# Shaping a minibinder against a nematode glutathione transferase

The target is glutathione transferase from Acrobeloides nanus.

Target sequence: MILGLAGQDDFESAYLDSIADAQKDFYLEVEPYYCACGYGEGDKEKFHKDLFTPAAKRHLPIIEKMLKQSGYGFYAPGGLSWVDFFMAEQTHTFSGFDPETYKQYPEILKHKERVYNLPQLKDYIKSRKQTPT

Starting binder: GFFFSFFDLFFDLKAGKIPPSPGFKGIHILRVLYLLFKHLNLPLNEELVEKVEKAIEKLEENGDNEDALKDLPPEIKEAVKPIFKEFFR

Predicted starting complex, target first:
Amino acid sequence: MILGLAGQDDFESAYLDSIADAQKDFYLEVEPYYCACGYGEGDKEKFHKDLFTPAAKRHLPIIEKMLKQSGYGFYAPGGLSWVDFFMAEQTHTFSGFDPETYKQYPEILKHKERVYNLPQLKDYIKSRKQTPT
Amino acid sequence: GFFFSFFDLFFDLKAGKIPPSPGFKGIHILRVLYLLFKHLNLPLNEELVEKVEKAIEKLEENGDNEDALKDLPPEIKEAVKPIFKEFFR
């Protein structure tokens, strides 16, 4: 369990890092939109149009392809890993900000639900406080 | 707030102080770790949370993963190591 969550070897560990990097790249492009939605900073509508929408069109198809390539419904071919928790939290945040964009990427949404329904997480997820992000 | 609001309830980042401005590293590390610890049934007591928070602060200050992780229990250290590596490399 713990070994699988960190990757089985150096190759898989690097692969997990590359998945997280893909999401980090997307996040950094759209960070002003994140801050507008979560903290009220700046012009949310402008950042949605000028930053989020074009970045999502470039990044989300790539991220969805990475997910589909695994064959397991988790990002790594070996199954559940720490990167799935990171990706699920990112998806939860941004699909909350812009559900219309994320509904175009149903495998990404299904992945988040799959993670949130893991036996040890589902009661926590159901009970945790809802937040703007 | 947001994920910070949950972390503020459990982590108490600075007792009696204004919380630091959120950044990608600190916020997202804590979100990942909370789900990871829940999945692994690792206890989330105040002492462990404080040790993890201090490890994050140490990495933000000097970037030395080995020094930052040294005070964590072995099973926690192994679980957090790849995440810290990713966010502070």
């Amino acid at each position: 369990m713990i070994l699988g969550l960190a990757g089985q070897d150096d190759f898989e560990s690097a692969y997990l890092d590359s998945i997280a990097d893909a999401q980090k790249d997307f996040y950094l492009e759209v960070e002003p939109y994140y801050c507008a939605c979560g903290y009220g900073e700046g012009d949310k509508e402008k950042f949605h149009k000028d930053l989020f929408t074009p970045a999502a069109k470039r990044h989300l198809p790539i991220i969805e392809k990475m997910l589909k390539q695994s064959g397991y419904g988790f990002y790594a071919p070996g199954g559940l890993s720490w990167v799935d928790f990171f990706m699920a939290e990112q998806t939860h945040t941004f699909s909350g900000f812009d559900p219309e964009t994320y509904k175009q990427y149903p495998e990404i949404l299904k992945h988040k639900e799959r993670v949130y329904n893991l036996p040890q997480l589902k009661d926590y997820i159901k009970s945790r406080k809802q937040t703007p992000t | 707030g947001f994920f910070f609001s949950f972390f503020d309830l459990f982590f108490d980042l600075k007792a009696g102080k204004i919380p630091p401005s959120p950044g990608f590293k600190g916020i997202h590390i804590l979100r990942v770790l909370y789900l990871l610890f829940k999945h692994l049934n690792l206890p989330l007591n105040e002492e462990l949370v404080e040790k993890v928070e201090k490890a994050i602060e140490k990495l933000e200050e000097n970037g030395d993963n080995e020094d930052a992780l040294k005070d964590l229990p072995p099973e926690i250290k192994e679980a957090v190591k790849p995440i810290f590596k990713e966010f502070f490399r």

Every structure here is a computed model, and every effect on binding is judged from those models rather than measured.

## Helix 4 and the binder's loops

We begin with G1->S/P22->I/E86->K, and predicted affinity is neither gained nor lost. In binder helix 4, E86 pairs with the target's K24 but sits near the acidic D17 and D21. Lysine bridges to D21 instead. Meanwhile the binder shifts, and its I22 loses proline's contact with target Y39. Gains and losses may cancel. The starting design remains our template, the best so far and the basis for the next candidate.

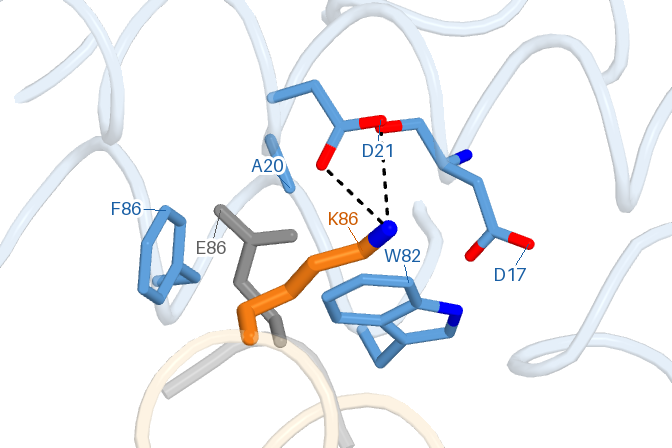
Binder E86->K near target D17, D21 and W82, with the old side chain gray, the new one orange and target residues blue. Each close-up shows one of several predicted models, with close polar atoms joined by dashes; some don't hold up in repeat predictions, and the text doesn't count them.

Engineered into the template, G1->S/G63->P tightens predicted binding. Neither new loop residue holds on to the target, so direct contacts don't explain it. The binder does shift, its H28 gaining a hydrogen bond to target Y34 while its E86 loses the salt bridge to K24. Proline may stiffen the loop, but that is a guess. Both substitutions enter the template.

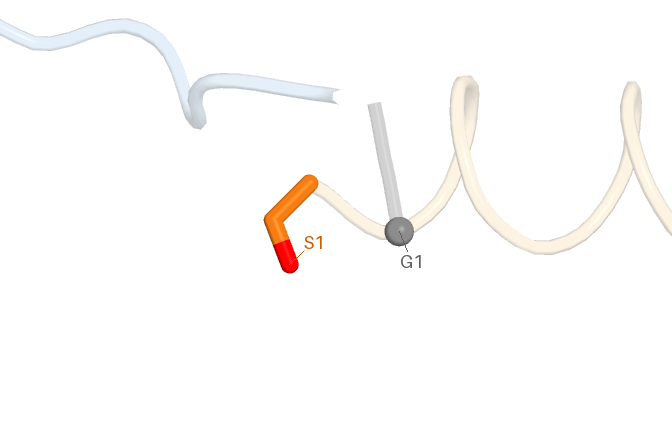
Binder G1->S, with no target residue close enough to draw.

Following I18->W/S21->T, modelled affinity decreases. The tryptophan reaches from a binder loop to target G38, position 21 loses a faint contact with target Y34, and the binder moves. An added contact is no guarantee of improvement, and we keep the template.

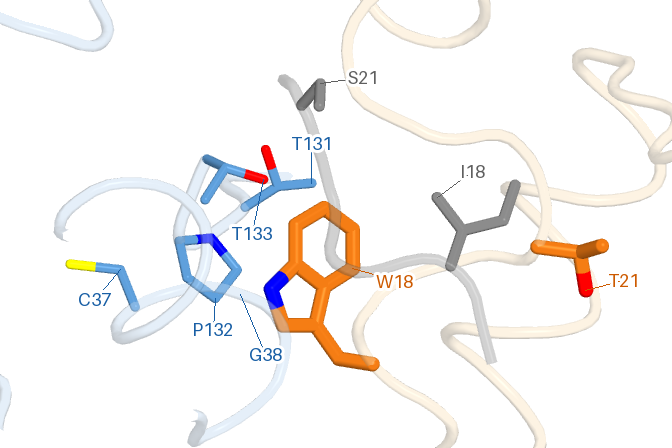
Binder I18->W/S21->T near target C37, G38 and P132.

## Helix 2 and the target's helical face

For F4->L/L40->Y/F87->E, the computed call is strongly unfavorable, and the binder can no longer be placed reliably. In the template, its L40 rests against target I2 and L5, and its F87 against target F86, while its F4 has no lasting contact. A larger polar ring and a charge probably suit those greasy spots poorly, though we cannot separate their effects.

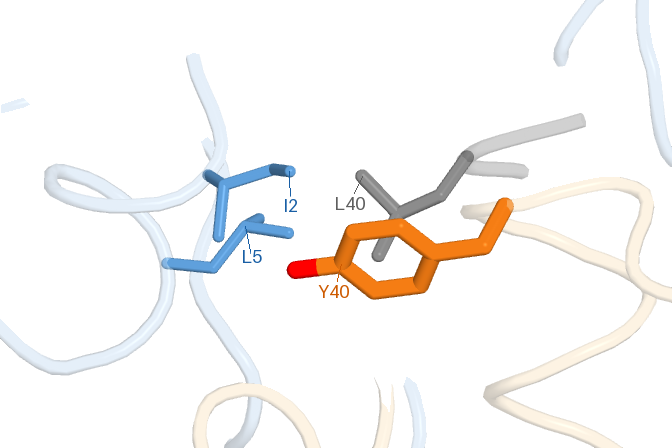
Binder L40->Y beside target I2 and L5, laid onto the earlier pose.

The P19->I/R31->Y variant is predicted to bind far less strongly, again with no trustworthy placement. Binder P19 has no steady partner, but R31, in helix 2, forms a salt bridge with target E89 and hydrogen bonds to T93 and the T133 backbone. Tyrosine lacks both the charge and the flexibility, a plausible cause.

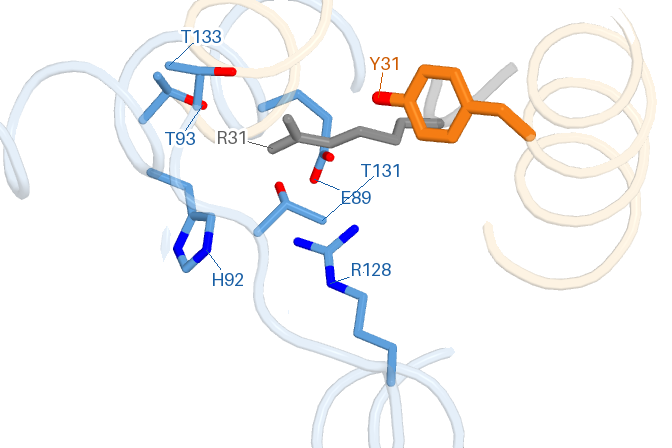
Binder R31->Y among target E89, T93 and T133, laid onto the earlier pose.

Against the template, V32->F/E86->R is predicted to make a poorer binder, whose position is uncertain. Binder V32 nestles against target F85, F86 and E89, where a ring may not fit. Arginine at 86 ought to suit the target's D17 and D21, but any benefit is hidden in this pair.

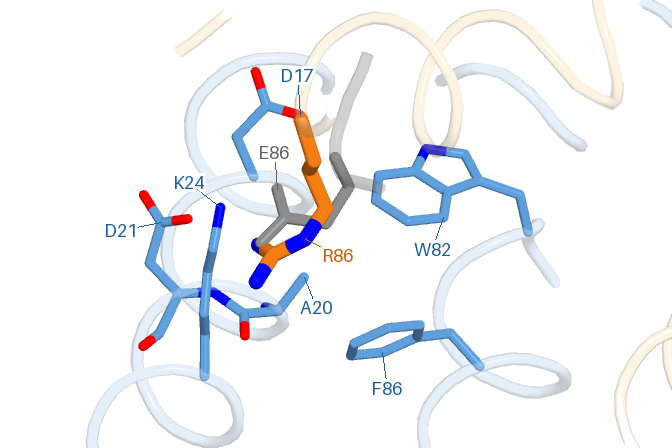
Binder E86->R near target D17, D21 and K24, laid onto the earlier pose.

With P22->D/R31->H/L40->V, much predicted affinity is lost, and the model finds no convincing arrangement. Binder P22 only grazes target Y34, so I suspect the other substitutions. Histidine is short and mostly uncharged, a weak partner for target E89, and valine has less reach toward target I2 and L5.

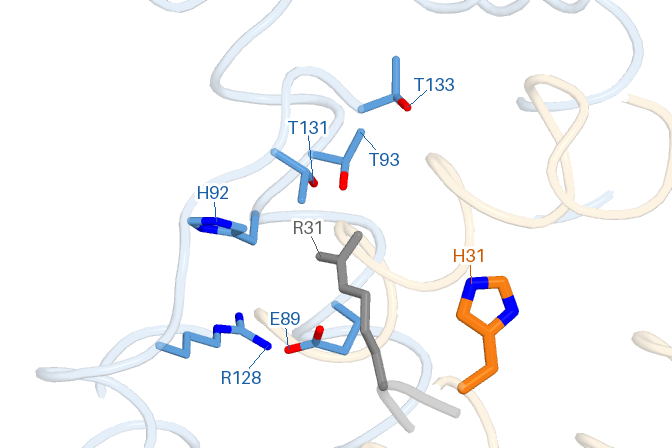
Binder R31->H near target E89, T93 and T133, laid onto the earlier pose.

Introducing F4->K/F24->I/R31->K loosens modelled binding sharply and leaves the docking unresolved. This candidate removes the binder ring that lies against target K24, Y27 and F86, shortens the partner of target E89, and puts a charge into a binder loop. We cannot assign blame, and the template stands.

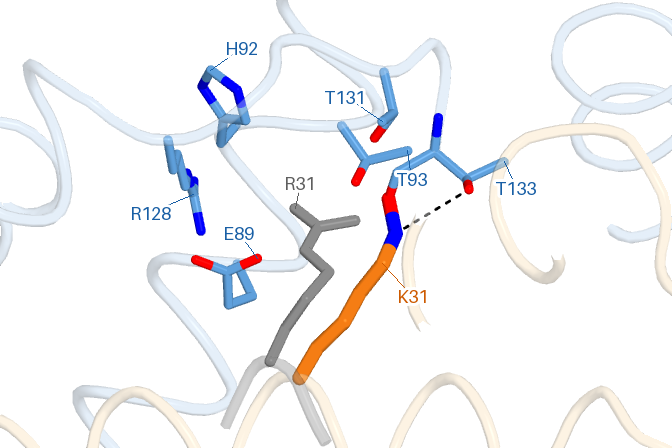
Binder R31->K with target E89, T93, R128 and T133.

After F6->Y/F7->H/H39->F, predicted affinity increases. Positions 6 and 7, in binder helix 1, make no steady contact before or after. In helix 2, H39 touches target L80 and F85, and phenylalanine keeps these while reaching L5, L118 and Q120. A nonpolar ring in a leucine-rich hollow is the likeliest explanation, although it is not tested alone. All three substitutions are carried forward.

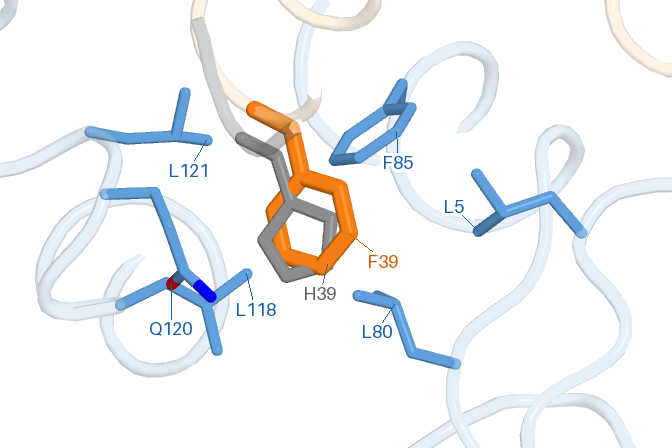
Binder H39->F among target L5, L80, F85 and L118.

## Around the target's tyrosines

For F24->I/L36->I, the computed verdict is unfavorable. The binder shifts, and its residue 24 leaves target K24, Y27 and F86 for Y34 and Y39. Binder I36 still touches target F85, but isoleucine branches close to the backbone and may sit less comfortably in helix 2. The template is unchanged.

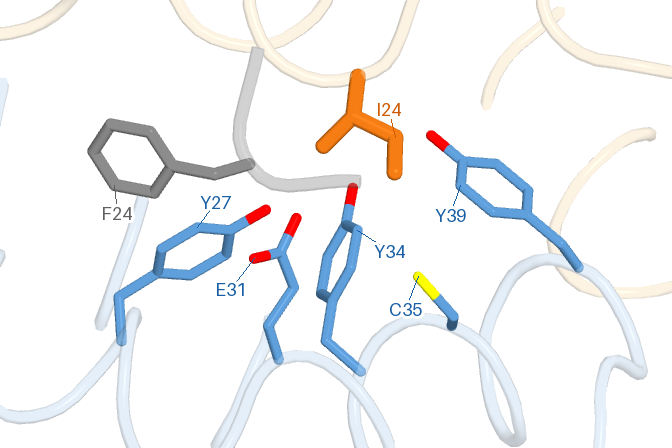
Binder F24->I near target Y27, Y34 and Y39, with the old binder laid onto the new pose.

The P22->E/F24->I variant is expected to bind more strongly. Binder residue 22 gives up proline's contacts with target C35 and Y39, while I24 now touches Y27 as well as Y34 and Y39. As the binder shifts, helix 1 engages, with H7 against target K129 and F10 against target Y39 and P132. So the same isoleucine appears in opposite outcomes, and its companions evidently matter. This pair joins the template.

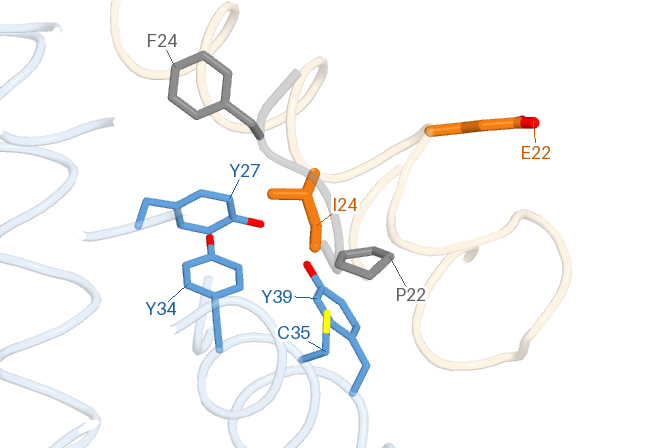
Binder P22->E/F24->I near target Y27, Y34, C35 and Y39.

H28->N/E78->M is predicted to leave binding about where it is. Binder H28 lies against target F86 and Q90, and asparagine trades that for a hydrogen bond to target Y34. Position 78, in binder helix 4, loses only a glancing contact with target A6. It looks like an even exchange, and we do not adopt it.

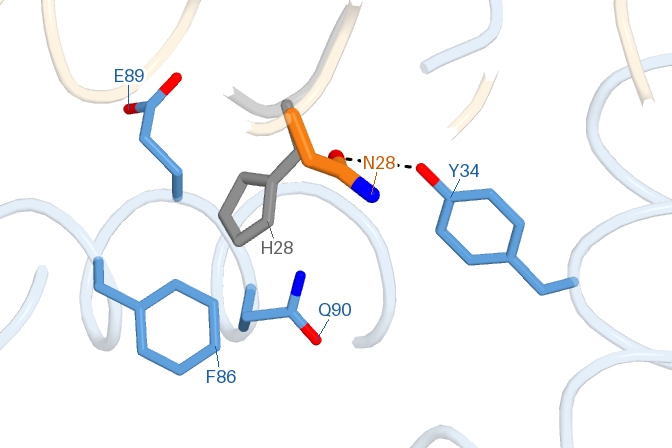
Binder H28->N among target Y34, F86 and Q90.

## The hydrophobic patch and the target's tail

As a result of L35->G/L40->Y, predicted affinity falls steeply, and no reliable complex emerges. Binder L35 fills the space among target F85, E89, L121 and Y124. Glycine would empty that space and could weaken the helix. Tyrosine at 40 again accompanies a large loss, so it too is suspect.

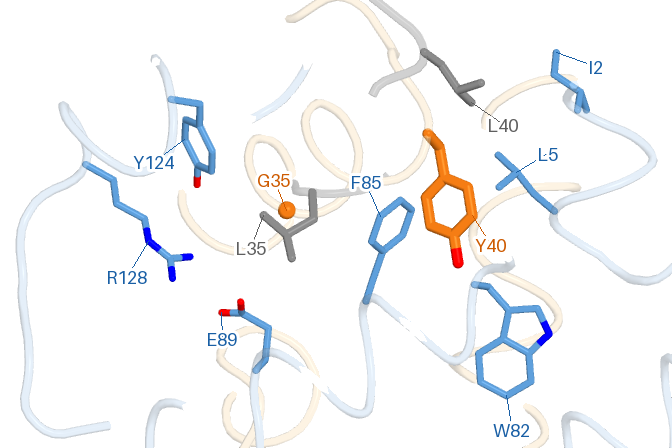
Binder L35->G/L40->Y near target I2, L5, F85 and Y124, laid onto the earlier pose.

Built into the template, I27->L/P82->W weakens modelled binding. Binder position 27 merely brushes target Y39 and T133 either way. In helix 4, proline fits against target A6 and W82, whereas tryptophan leaves A6 and extends to A20 and F86. Binder H28 also loses target F86 and Q90, so the bulk may be unsettling the nearby fit.

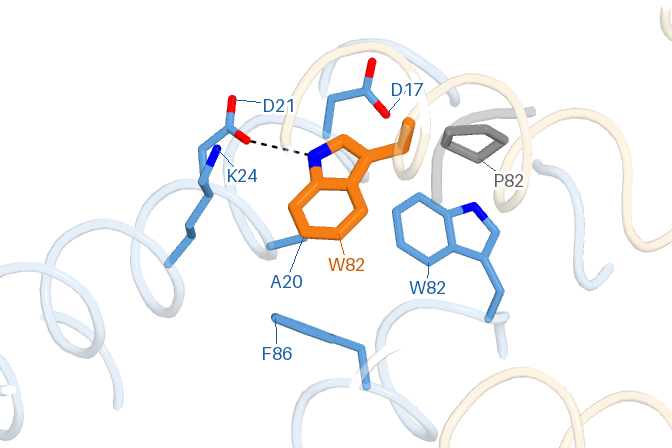
Binder P82->W near target A20, W82 and F86.

Following F11->I/K14->E, computed affinity decreases. Both sites lie in binder helix 1, where F11 has no stable target contact and K14 only skims target G38 and Y39. Neither replacement holds the target. Farther off, binder E86 loses its salt bridge to target K24 and its contact with W82. The effect may be indirect, since local contacts say little.

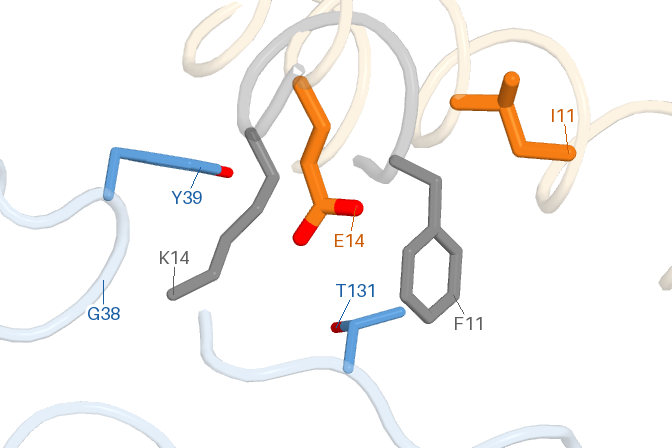
Binder F11->I/K14->E near target G38, Y39 and T131.

For I27->N/L36->I, the prediction is unfavorable. Binder N27 turns a fleeting contact into hydrogen bonding with the target's terminal T133, and I36 stays against target F85, but binder L40 loses target I2. Both candidates carrying I36 fall behind, which hints that leucine is the better shape here, without proving it.

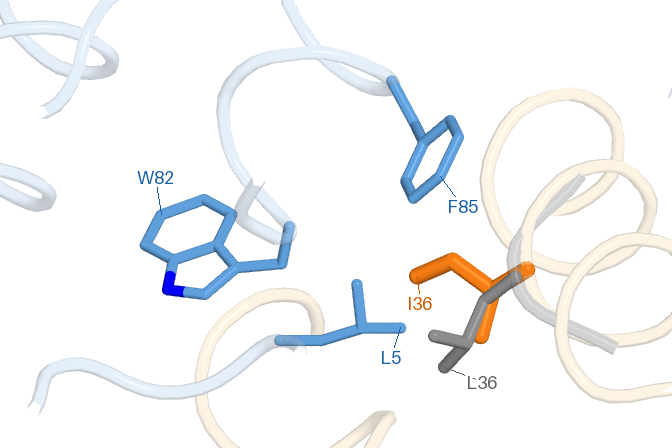
Binder L36->I near target L5, W82 and F85.

In the models, the R31->K/P74->E variant binds more strongly. Binder R31 bridges to target E89 but also sits close to the positive R128. Lysine gives up both the bridge and that proximity, stays against E89, and hydrogen bonds to target T131 and the T133 backbone. Binder Y6 also takes hold of target K129 and T131, while position 74 stays out of contact. K31 appeared earlier in a heavy loss, so any benefit probably depends on context, perhaps on helix 1 now meeting the tail. We carry both substitutions forward.

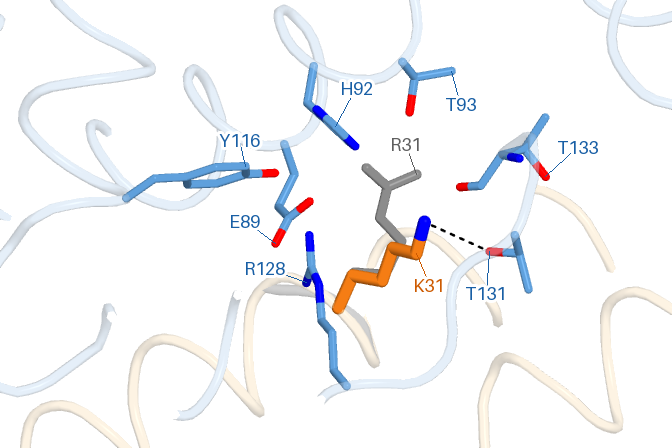
Binder R31->K among target E89, R128, T131 and T133.

Against the template, L36->F/R89->N is predicted to make a much poorer binder. Phenylalanine at 36 keeps target F85 and adds L5 and W82, but binder P82 loses target A6. The binder's last residue simply swaps a faint contact with target D21 for one with K24. The ring may overfill this spot, and the template stays.

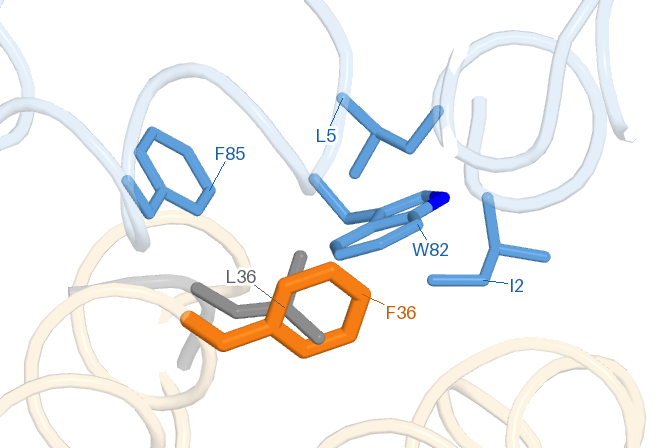
Binder L36->F among target L5, W82 and F85.

## What this target asks of a binder

The best design combines G1->S/F6->Y/F7->H/P22->E/F24->I/R31->K/H39->F/G63->P/P74->E. Its predicted binding is far better than the starting design's, and its modelled interface is confident.

Final binder: SFFFSYHDLFFDLKAGKIPPSEGIKGIHILKVLYLLFKFLNLPLNEELVEKVEKAIEKLEENPDNEDALKDLPEEIKEAVKPIFKEFFR

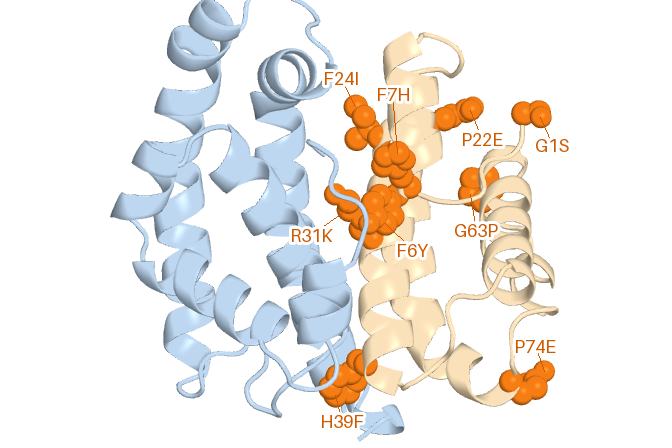
The final complex, with the target pale blue, the binder pale orange and side chains that differ from the start as orange spheres.

The predictions favor a closely fitted hydrophobic face on binder helix 2. That means compact V32 against target F85 and F86, L35 against F85, L121 and Y124, L36 against F85, and L40 against I2 and L5. A nonpolar ring suits binder position 39, beside target L80 and L118. From helix 4, the binder's P82 and I83 cover target W82, and its F87 meets target F86.

Around that core, the models favor binder I24, together with E22, against the target's Y27, Y34 and Y39. They accept a hydrogen-bonding histidine or asparagine at binder position 28, and prefer a long, flexible, positive side chain at 31, between target E89 and the tail. The aromatic Y6, H7 and F10 of binder helix 1 extend the interface along target K129, T131 and P132. Binder position 86 faces mixed charges and shows no clear preference.

The predictions argue against rings at binder positions 31, 32, 36, 40 and 82, against trimming L35 or L40, against isoleucine at 36, and against a charge at 87. Each warning comes from combined substitutions, so treat it as an inference. On this surface, the models appear to reward fit more than added bulk.